User: The target is a THAP4-like heme-binding beta-barrel domain-containing protein from unclassified Colwellia.

Target sequence: MDGLEFGPIASLVGTWEGDKGVDVAPGKTVPLVAPYFETIKVEVVGDVTNAGTQKLAILSYHQEVFRKADGKKFHDQIGYWIYDAATKEIHYTLSIPRAVTLMASGKLTASGAIKVSTDTEIGQSPFMQKNAKTTKFEMTVTVNGDSLRYAMTTHLDIYGKAFPHTDVNVLTRK

Starting minibinder: MTRDEYWEVQKNLSRGLAELMMSLAPDDDFDVKAVKEGDNIYFRVKTDSGTYYISSLGRIYDASNPEEYRAFLEELRRR

Predicted structure:
Amino acid sequence: MDGLEFGPIASLVGTWEGDKGVDVAPGKTVPLVAPYFETIKVEVVGDVTNAGTQKLAILSYHQEVFRKADGKKFHDQIGYWIYDAATKEIHYTLSIPRAVTLMASGKLTASGAIKVSTDTEIGQSPFMQKNAKTTKFEMTVTVNGDSLRYAMTTHLDIYGKAFPHTDVNVLTRK
Amino acid sequence: MTRDEYWEVQKNLSRGLAELMMSLAPDDDFDVKAVKEGDNIYFRVKTDSGTYYISSLGRIYDASNPEEYRAFLEELRRR
């Protein structure tokens, strides 16, 4: 045993399904509230051999989100959960097909929630920078047994105006 | 209300929803509805444990608590 520790991210492993998702975005005269269902598959990747003196425990995830109104997929996201046992830091990466990629970092809070946010530049295409620039991503996640709950907000700047896009759900391990 | 005020309301509602969601019991189900009554815009969040309101200022009110529900209604009146 090499002492590879998954710490607080260990509980994330599994296939998660939830049908209580709510996507909240700015609407013209009232916020748009769009119900969704999703799957999130989280798998152990292990460690890496090229991280220098870091000892990182790594999970991969794939999130697929479907609009309840018509069953069509409207969001797809992949990335890693990364835990550094020496520093207790947690990193959450994501890449999405609309040409945005980022890393959000944080730690397990005293309340037992994982809280991560971005504090560096976010990778995004020139089109996205011009038309819907991502300025910040933040997420809080809790796992209790076979229940996973999250709230995440993607902060956009659309021609100088703040445009928060918040998603919340509770999922069950299958 | 003005466009700038509406944008601020949307930001407040988003923040309040995220806060409420993470305060619920791990297995508590929920349903969110945006309600517009004249110039008042708020969220009604029905959960297994009760109903909550999130006001245009992002404040969370537990409707099962009479004092909180009254405070929510008073905030709506002041808008």
């Amino acid at each position: 045993m090499d002492g590879l520790e998954f710490g607080p991210i260990a509980s994330l492993v599994g296939t998660w399904e939830g049908d209580k998702g709510v996507d909240v975005a700015p609407g013209k005269t009232v916020p748009l509230v769009a119900p969704y269902f999703e799957t999130i598959k989280v798998e152990v990747v292990g460690d890496v051999t090229n991280a220098g003196t870091q000892k990182l425990a790594i999970l991969s995830y794939h999130q697929e989100v479907f609009r309840k109104a018509d069953g069509k997929k409207f969001h797809d996201q992949i990335g890693y959960w990364i835990y550094d046992a020496a520093t207790k830091e947690i990193h959450y990466t994501l890449s999405i097909p609309r040409a945005v990629t980022l890393m959000a970092s944080g730690k397990l809070t005293a309340s037992g929630a994982i809280k991560v946010s971005t504090d560096t530049e976010i990778g995004q295409s020139p089109f996205m920078q011009k038309n819907a620039k991502t300025t910040k991503f933040e997420m809080t996640v809790t796992v209790n047994g076979d229940s996973l709950r999250y709230a995440m907000t993607t902060h956009l700047d659309i021609y100088g105006k703040a445009f928060p896009h918040t998603d919340v759900n509770v999922l069950t391990r299958k | 209300m003005t466009r700038d005020e509406y944008w601020e309301v949307q930001k407040n509602l988003s923040r309040g929803l995220a806060e409420l969601m993470m305060s619920l019991a791990p297995d508590d189900d929920f349903d969110v509805k945006a309600v517009k009554e004249g110039d008042n815009i708020y969220f009604r969040v029905k959960t297994d444990s009760g109903t909550y309101y999130i006001s245009s200022l992002g404040r969370i009110y537990d409707a099962s608590n009479p004092e909180e529900y009254r405070a929510f209604l008073e905030e709506l009146r002041r808008r």

All structures and binding effects here are computed predictions, untested by experiment.

Can I order Phe43→Ile without worrying about losing binding?

Advisor: Yes, predicted binding holds steady. On the binder's second strand, Phe43 rests against target Val24 and Pro31, while isoleucine only grazes Pro31. That loss seems tolerable, but the baseline keeps phenylalanine.

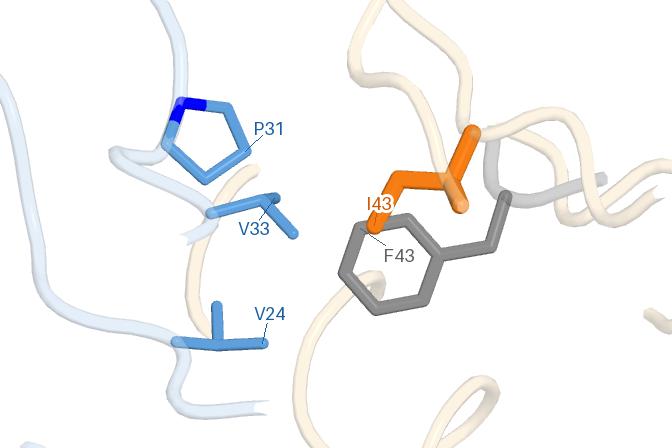
Phe43→Ile, with the old side chain gray, the new one orange, and target Val24, Pro31 and Val33 blue. Each close-up shows one of several predicted models, with close polar atoms joined by dashes; the text counts only contacts that most of the models share.

User: What happens to binding when the binder carries Val32→Trp?

Advisor: Predicted binding deteriorates sharply. Val32, on the first strand, sits against target Val22 and Val33. Tryptophan yields no reliable bound model, perhaps because its ring is too bulky there.

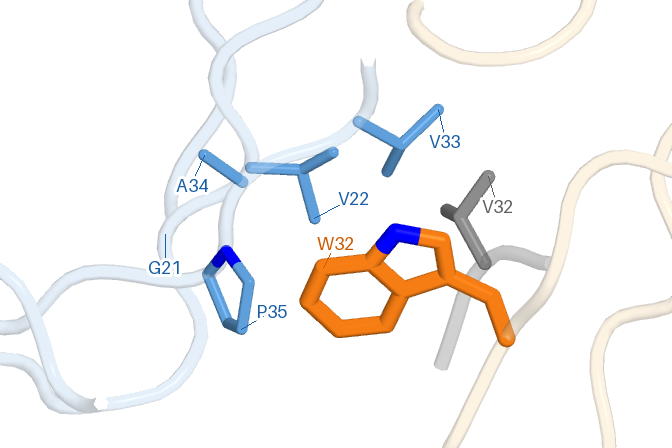
Val32→Trp near target Val22 and Val33.

User: Where does Trp7→Val land relative to the baseline?

Advisor: On par in the predictions, so Trp7 stays. This first-helix residue touches target Lys161 and Ala162. Valine reaches only Ala162, though a new hydrogen bond from binder Arg3 to that residue's backbone may compensate.

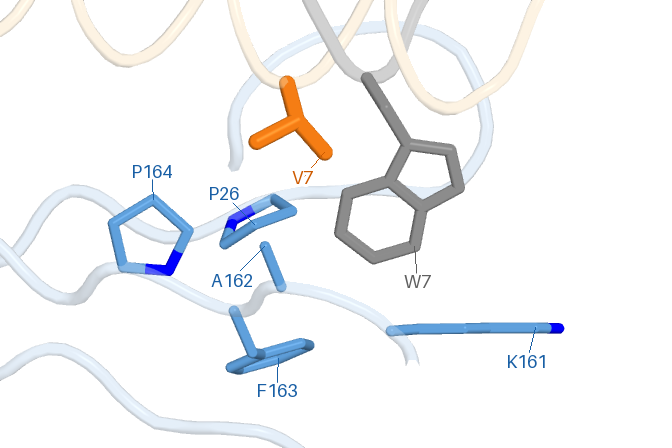
Trp7→Val near target Lys161, Ala162 and Phe163.

User: Is Met21→Leu likely to harm binding?

Advisor: Yes, it is predicted to be harmful. Met21, on the first helix, lies against target Arg149 and Val168. Leucine keeps Val168 but trades the Arg149 packing for a backbone hydrogen bond. Flexible, unbranched methionine may fit better.

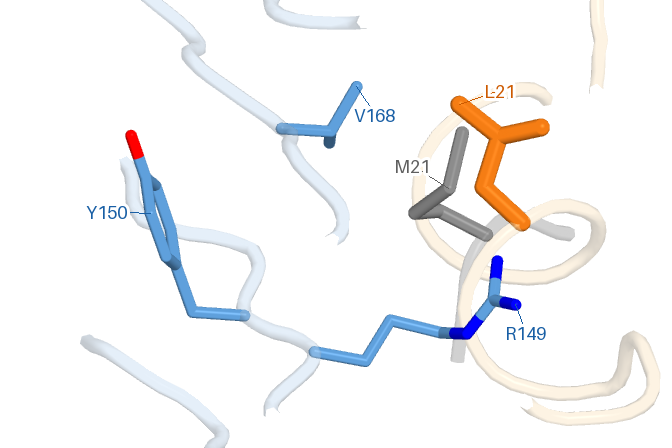
Met21→Leu near target Arg149 and Val168.

User: Can I order Lys11→Glu + Phe43→Ala without losing binding?

Advisor: No, expect a large drop. Helix residue Lys11 only brushes target Pro164, while Phe43 covers target Val24 and Pro31. The variant has no dependable pose. Alanine may leave that hydrophobic patch bare, but this round cannot separate the mutations.

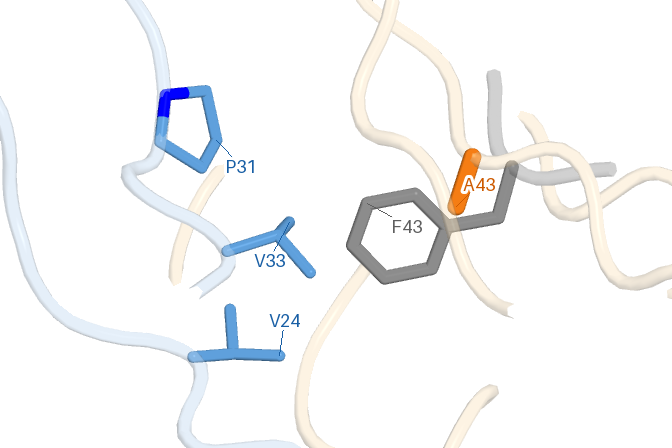
Phe43→Ala near target Val24, Pro31 and Val33.

User: What happens with Val32→Glu?

Advisor: Modelled binding stays level, and valine remains. Glutamate still meets target Val22 and Val33, presumably through its methylene groups. Together with the tryptophan result, this suggests bulk matters more here than polarity.

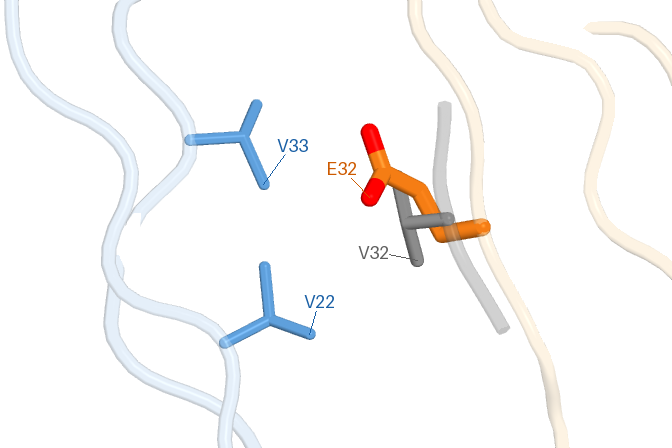
Val32→Glu near target Val22 and Val33.

User: Where does Met22→Asp land?

Advisor: Level with the baseline in the predictions, so it is not adopted. Met22, late in the first helix, spreads over target residues including Thr140, Arg149 and Ala151. Aspartate instead hydrogen-bonds to Thr140 and forms a salt bridge with target Lys115, apparently an even trade.

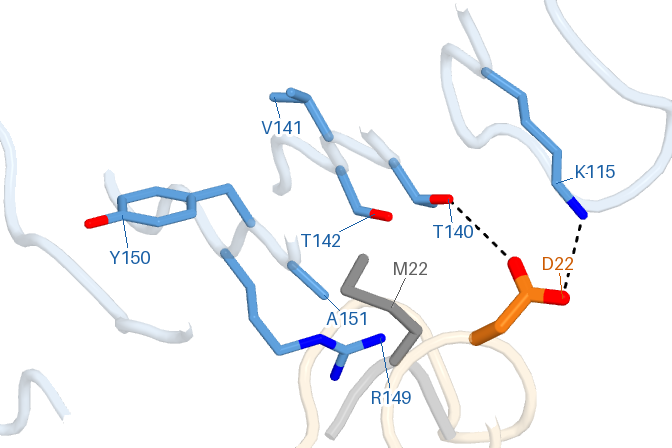
Met22→Asp near target Lys115, Thr140 and Arg149.

User: Is Pro26→Ala likely to be harmful?

Advisor: No, it is predicted to help, and it joins the baseline. In the binder's loop, Pro26 touches target Asn144, and its backbone hydrogen-bonds to target Ser147 and Arg149. Alanine only skims target Ser147, Arg149 and Val170, so the contacts do not explain the gain.

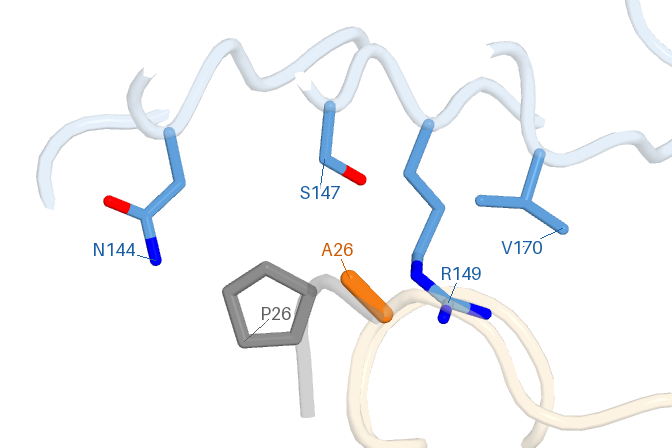
Pro26→Ala near target Asn144, Ser147 and Arg149.

User: Can I order Ala18→His without risking binding?

Advisor: Yes, predicted binding improves, and His18 is carried forward. From the first helix, alanine scarcely reaches target Ala151 and Val168. Histidine packs against target Glu138, Ala151 and Met152 and hydrogen-bonds to Thr153. Its polar ring plausibly fills unused space on this partly polar surface.

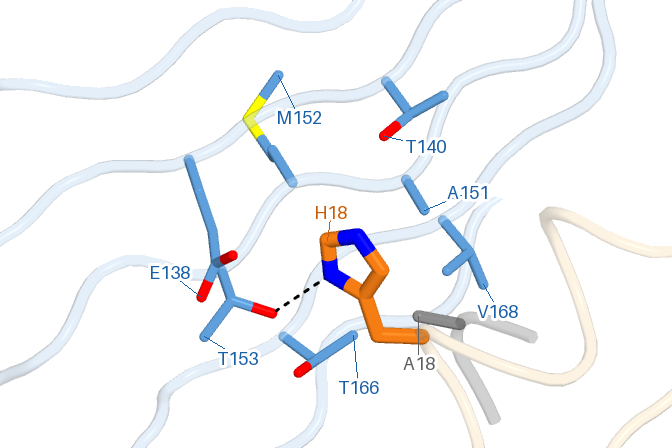
Ala18→His near target Glu138, Ala151, Met152 and Thr153.

User: What happens when the binder carries Ala25→Ser?

Advisor: Binding is expected to stay level, so alanine stays. Either loop residue hydrogen-bonds to target Arg149 through its backbone, which probably makes the added hydroxyl unimportant.

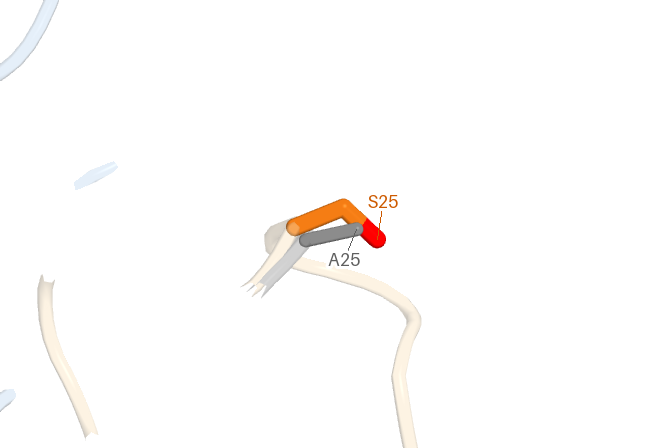
Ala25→Ser, with no target residue close enough to draw.

User: Where does Leu17→Phe + Ala26→Ser land?

Advisor: Far below the baseline in predicted binding. On the helix, Leu17 touches target Val168, and phenylalanine adds target Val22 and Val24. In the current baseline, Ala26 nestles against target Thr142, Val143, Asn144 and Ser147, whereas serine merely grazes Arg149. The ring may shift the binder, or the hydroxyl may unseat the loop; neither is tested alone.

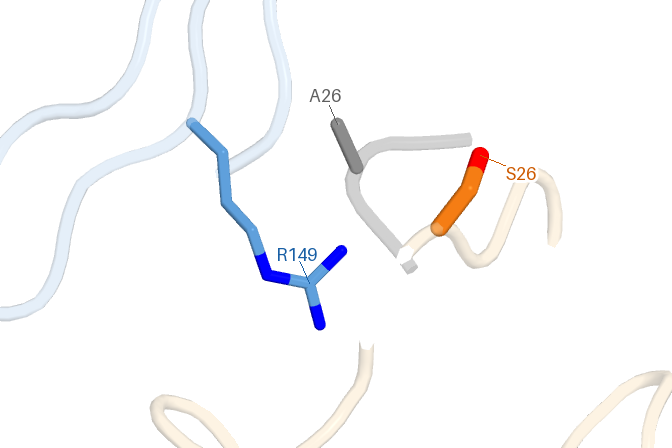
Ala26→Ser near target Arg149, with the old binder laid onto the new pose.

User: Is Gln10→His + Ala26→Asn likely to hurt?

Advisor: Yes, the pair is predicted to weaken binding. Helix residue Gln10 lies along the target's Pro26 to Pro31 loop and hydrogen-bonds to its Gly27 backbone. Histidine bonds to the target's Pro164 backbone instead and covers less of that loop. Asparagine loses Ala26's close packing. Either change could be responsible.

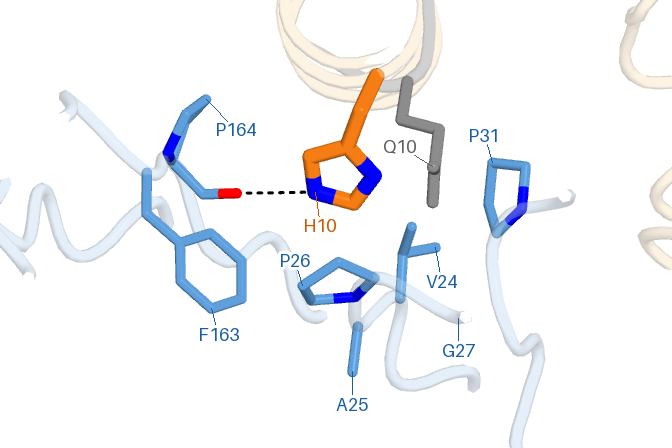
Gln10→His near target Pro26, Gly27 and Pro164.

User: Can I order Asp4→Leu without losing binding?

Advisor: No, predicted binding falls steeply. Asp4, early in the helix, forms a salt bridge with target Lys161, while leucine finds no lasting partner. Binder Gln10 and Ser14 also lose hydrogen bonds, suggesting the charge pair helps position the helix.

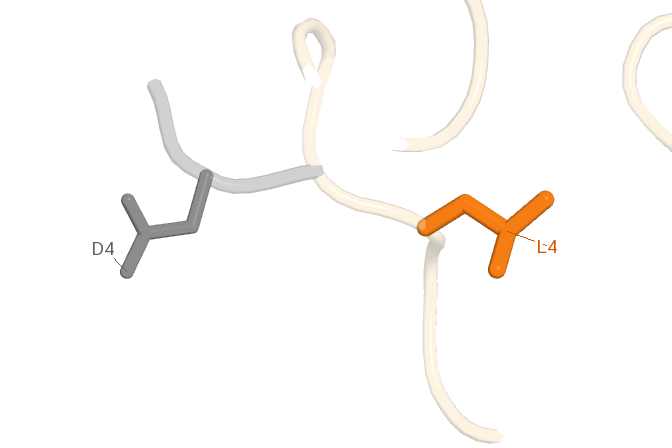
Asp4→Leu, with the old binder laid onto the new pose and no target residue close enough to draw.

User: What happens with Leu13→Ser + Asp29→Tyr?

Advisor: Computed binding deteriorates greatly. Helix residue Leu13 leans on target Pro31, and loop residue Asp29 forms a salt bridge with target Lys20. Serine makes no stable contact, and tyrosine hardly reaches Lys20. A hydrophobic contact and a charge pair vanish together, so their separate costs are unknown.

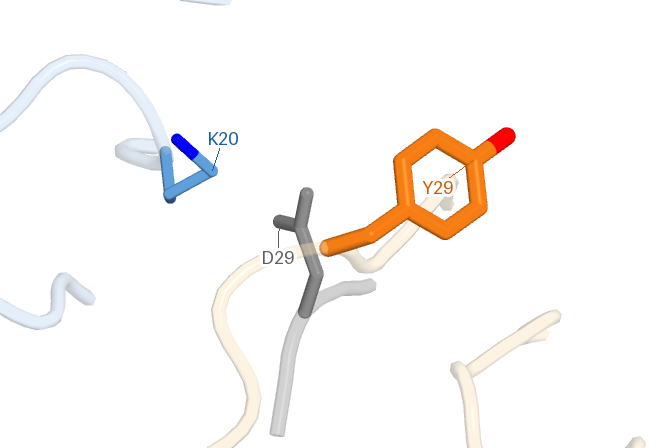
Asp29→Tyr near target Lys20, with the old binder laid onto the new pose.

User: Where does Met22→Ala + Asp28→Val land?

Advisor: Above the baseline in the predictions, and both are kept. Alanine retains only target Thr140 from methionine's broader footprint. Loop position 28 hydrogen-bonds to target Arg149 through its backbone before and after. The contacts neither explain the gain nor show which mutation supplies it.

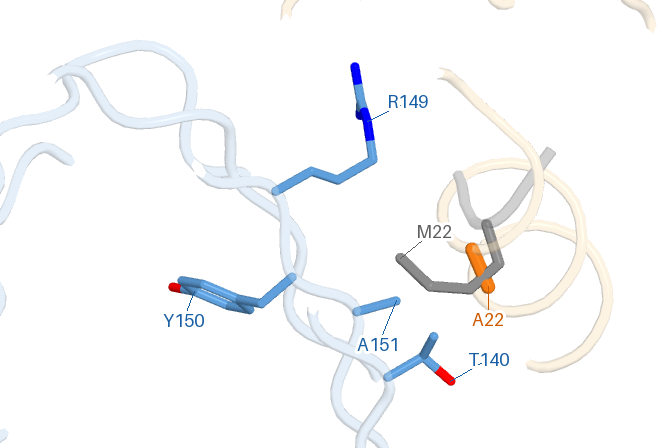
Met22→Ala near target Thr140, Arg149 and Ala151.

User: Is Ser14→Ala + Phe30→Pro likely to be harmful?

Advisor: Yes, it is predicted to be very harmful. Helix residue Ser14 hydrogen-bonds to target Pro164 and Thr166, whereas alanine simply touches Pro164. Phe30, on the first strand, covers target Lys20, Val22 and Val168 through Val170, while proline meets only Arg149 and may distort the strand. Both losses could contribute.

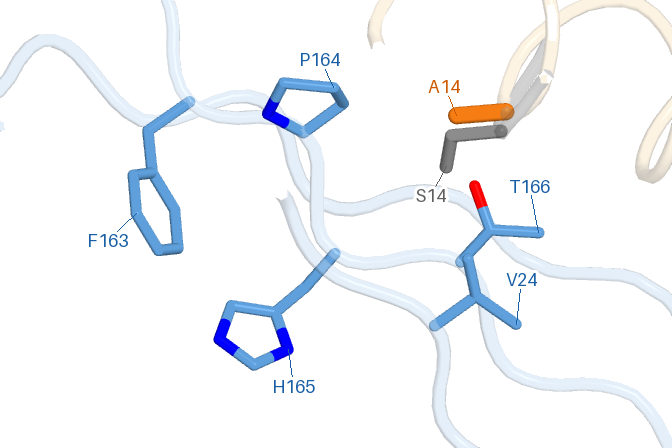
Ser14→Ala near target Phe163, Pro164 and Thr166.

User: Which design is best overall, and what does this target want?

Advisor: The best carries Ala18→His + Met22→Ala + Pro26→Ala + Asp28→Val. It is predicted to bind far better than the start, with a confidently modelled interface.

Final sequence: MTRDEYWEVQKNLSRGLHELMASLAADVDFDVKAVKEGDNIYFRVKTDSGTYYISSLGRIYDASNPEEYRAFLEELRRR

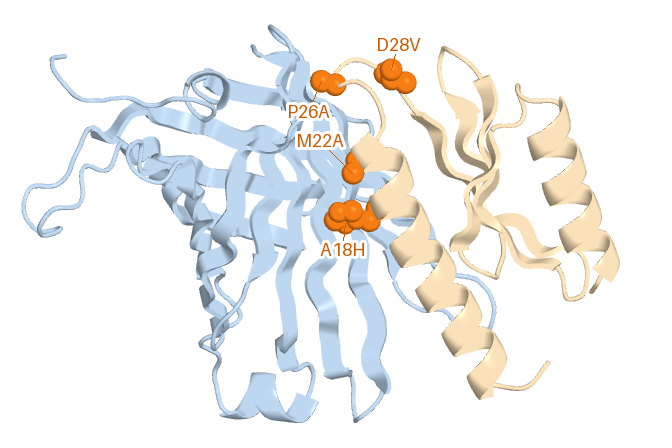
The final complex, with the target pale blue, the binder pale orange and side chains that differ from the start as orange spheres.

The predictions favor a binder helix with well-placed polar groups: Asp4 near target Lys161, Gln10 at Gly27, Ser14 at Pro164 and Thr166, and His18 at Thr153. Single mutations support Asp4 and His18, while the evidence for Gln10 and Ser14 comes from paired changes.

They also favor hydrophobic cover from binder Leu13, Leu17, Met21, Phe30, Val32 and Phe43 over the target's strand valines and Pro31. The preferred binder loop has a small alanine at 26 and offers target Arg149 backbone hydrogen bonds from 25 and 28. Binder positions 7, 22, 25, 32 and 43 tolerate some substitution.

The models argue against tryptophan at 32 and leucine at 4 or 21. Less certainly, since these changes come in pairs, they discourage shrinking 13, 14 or 43, enlarging 17, polar side chains at 26, losing the acid at 29, and proline at 30.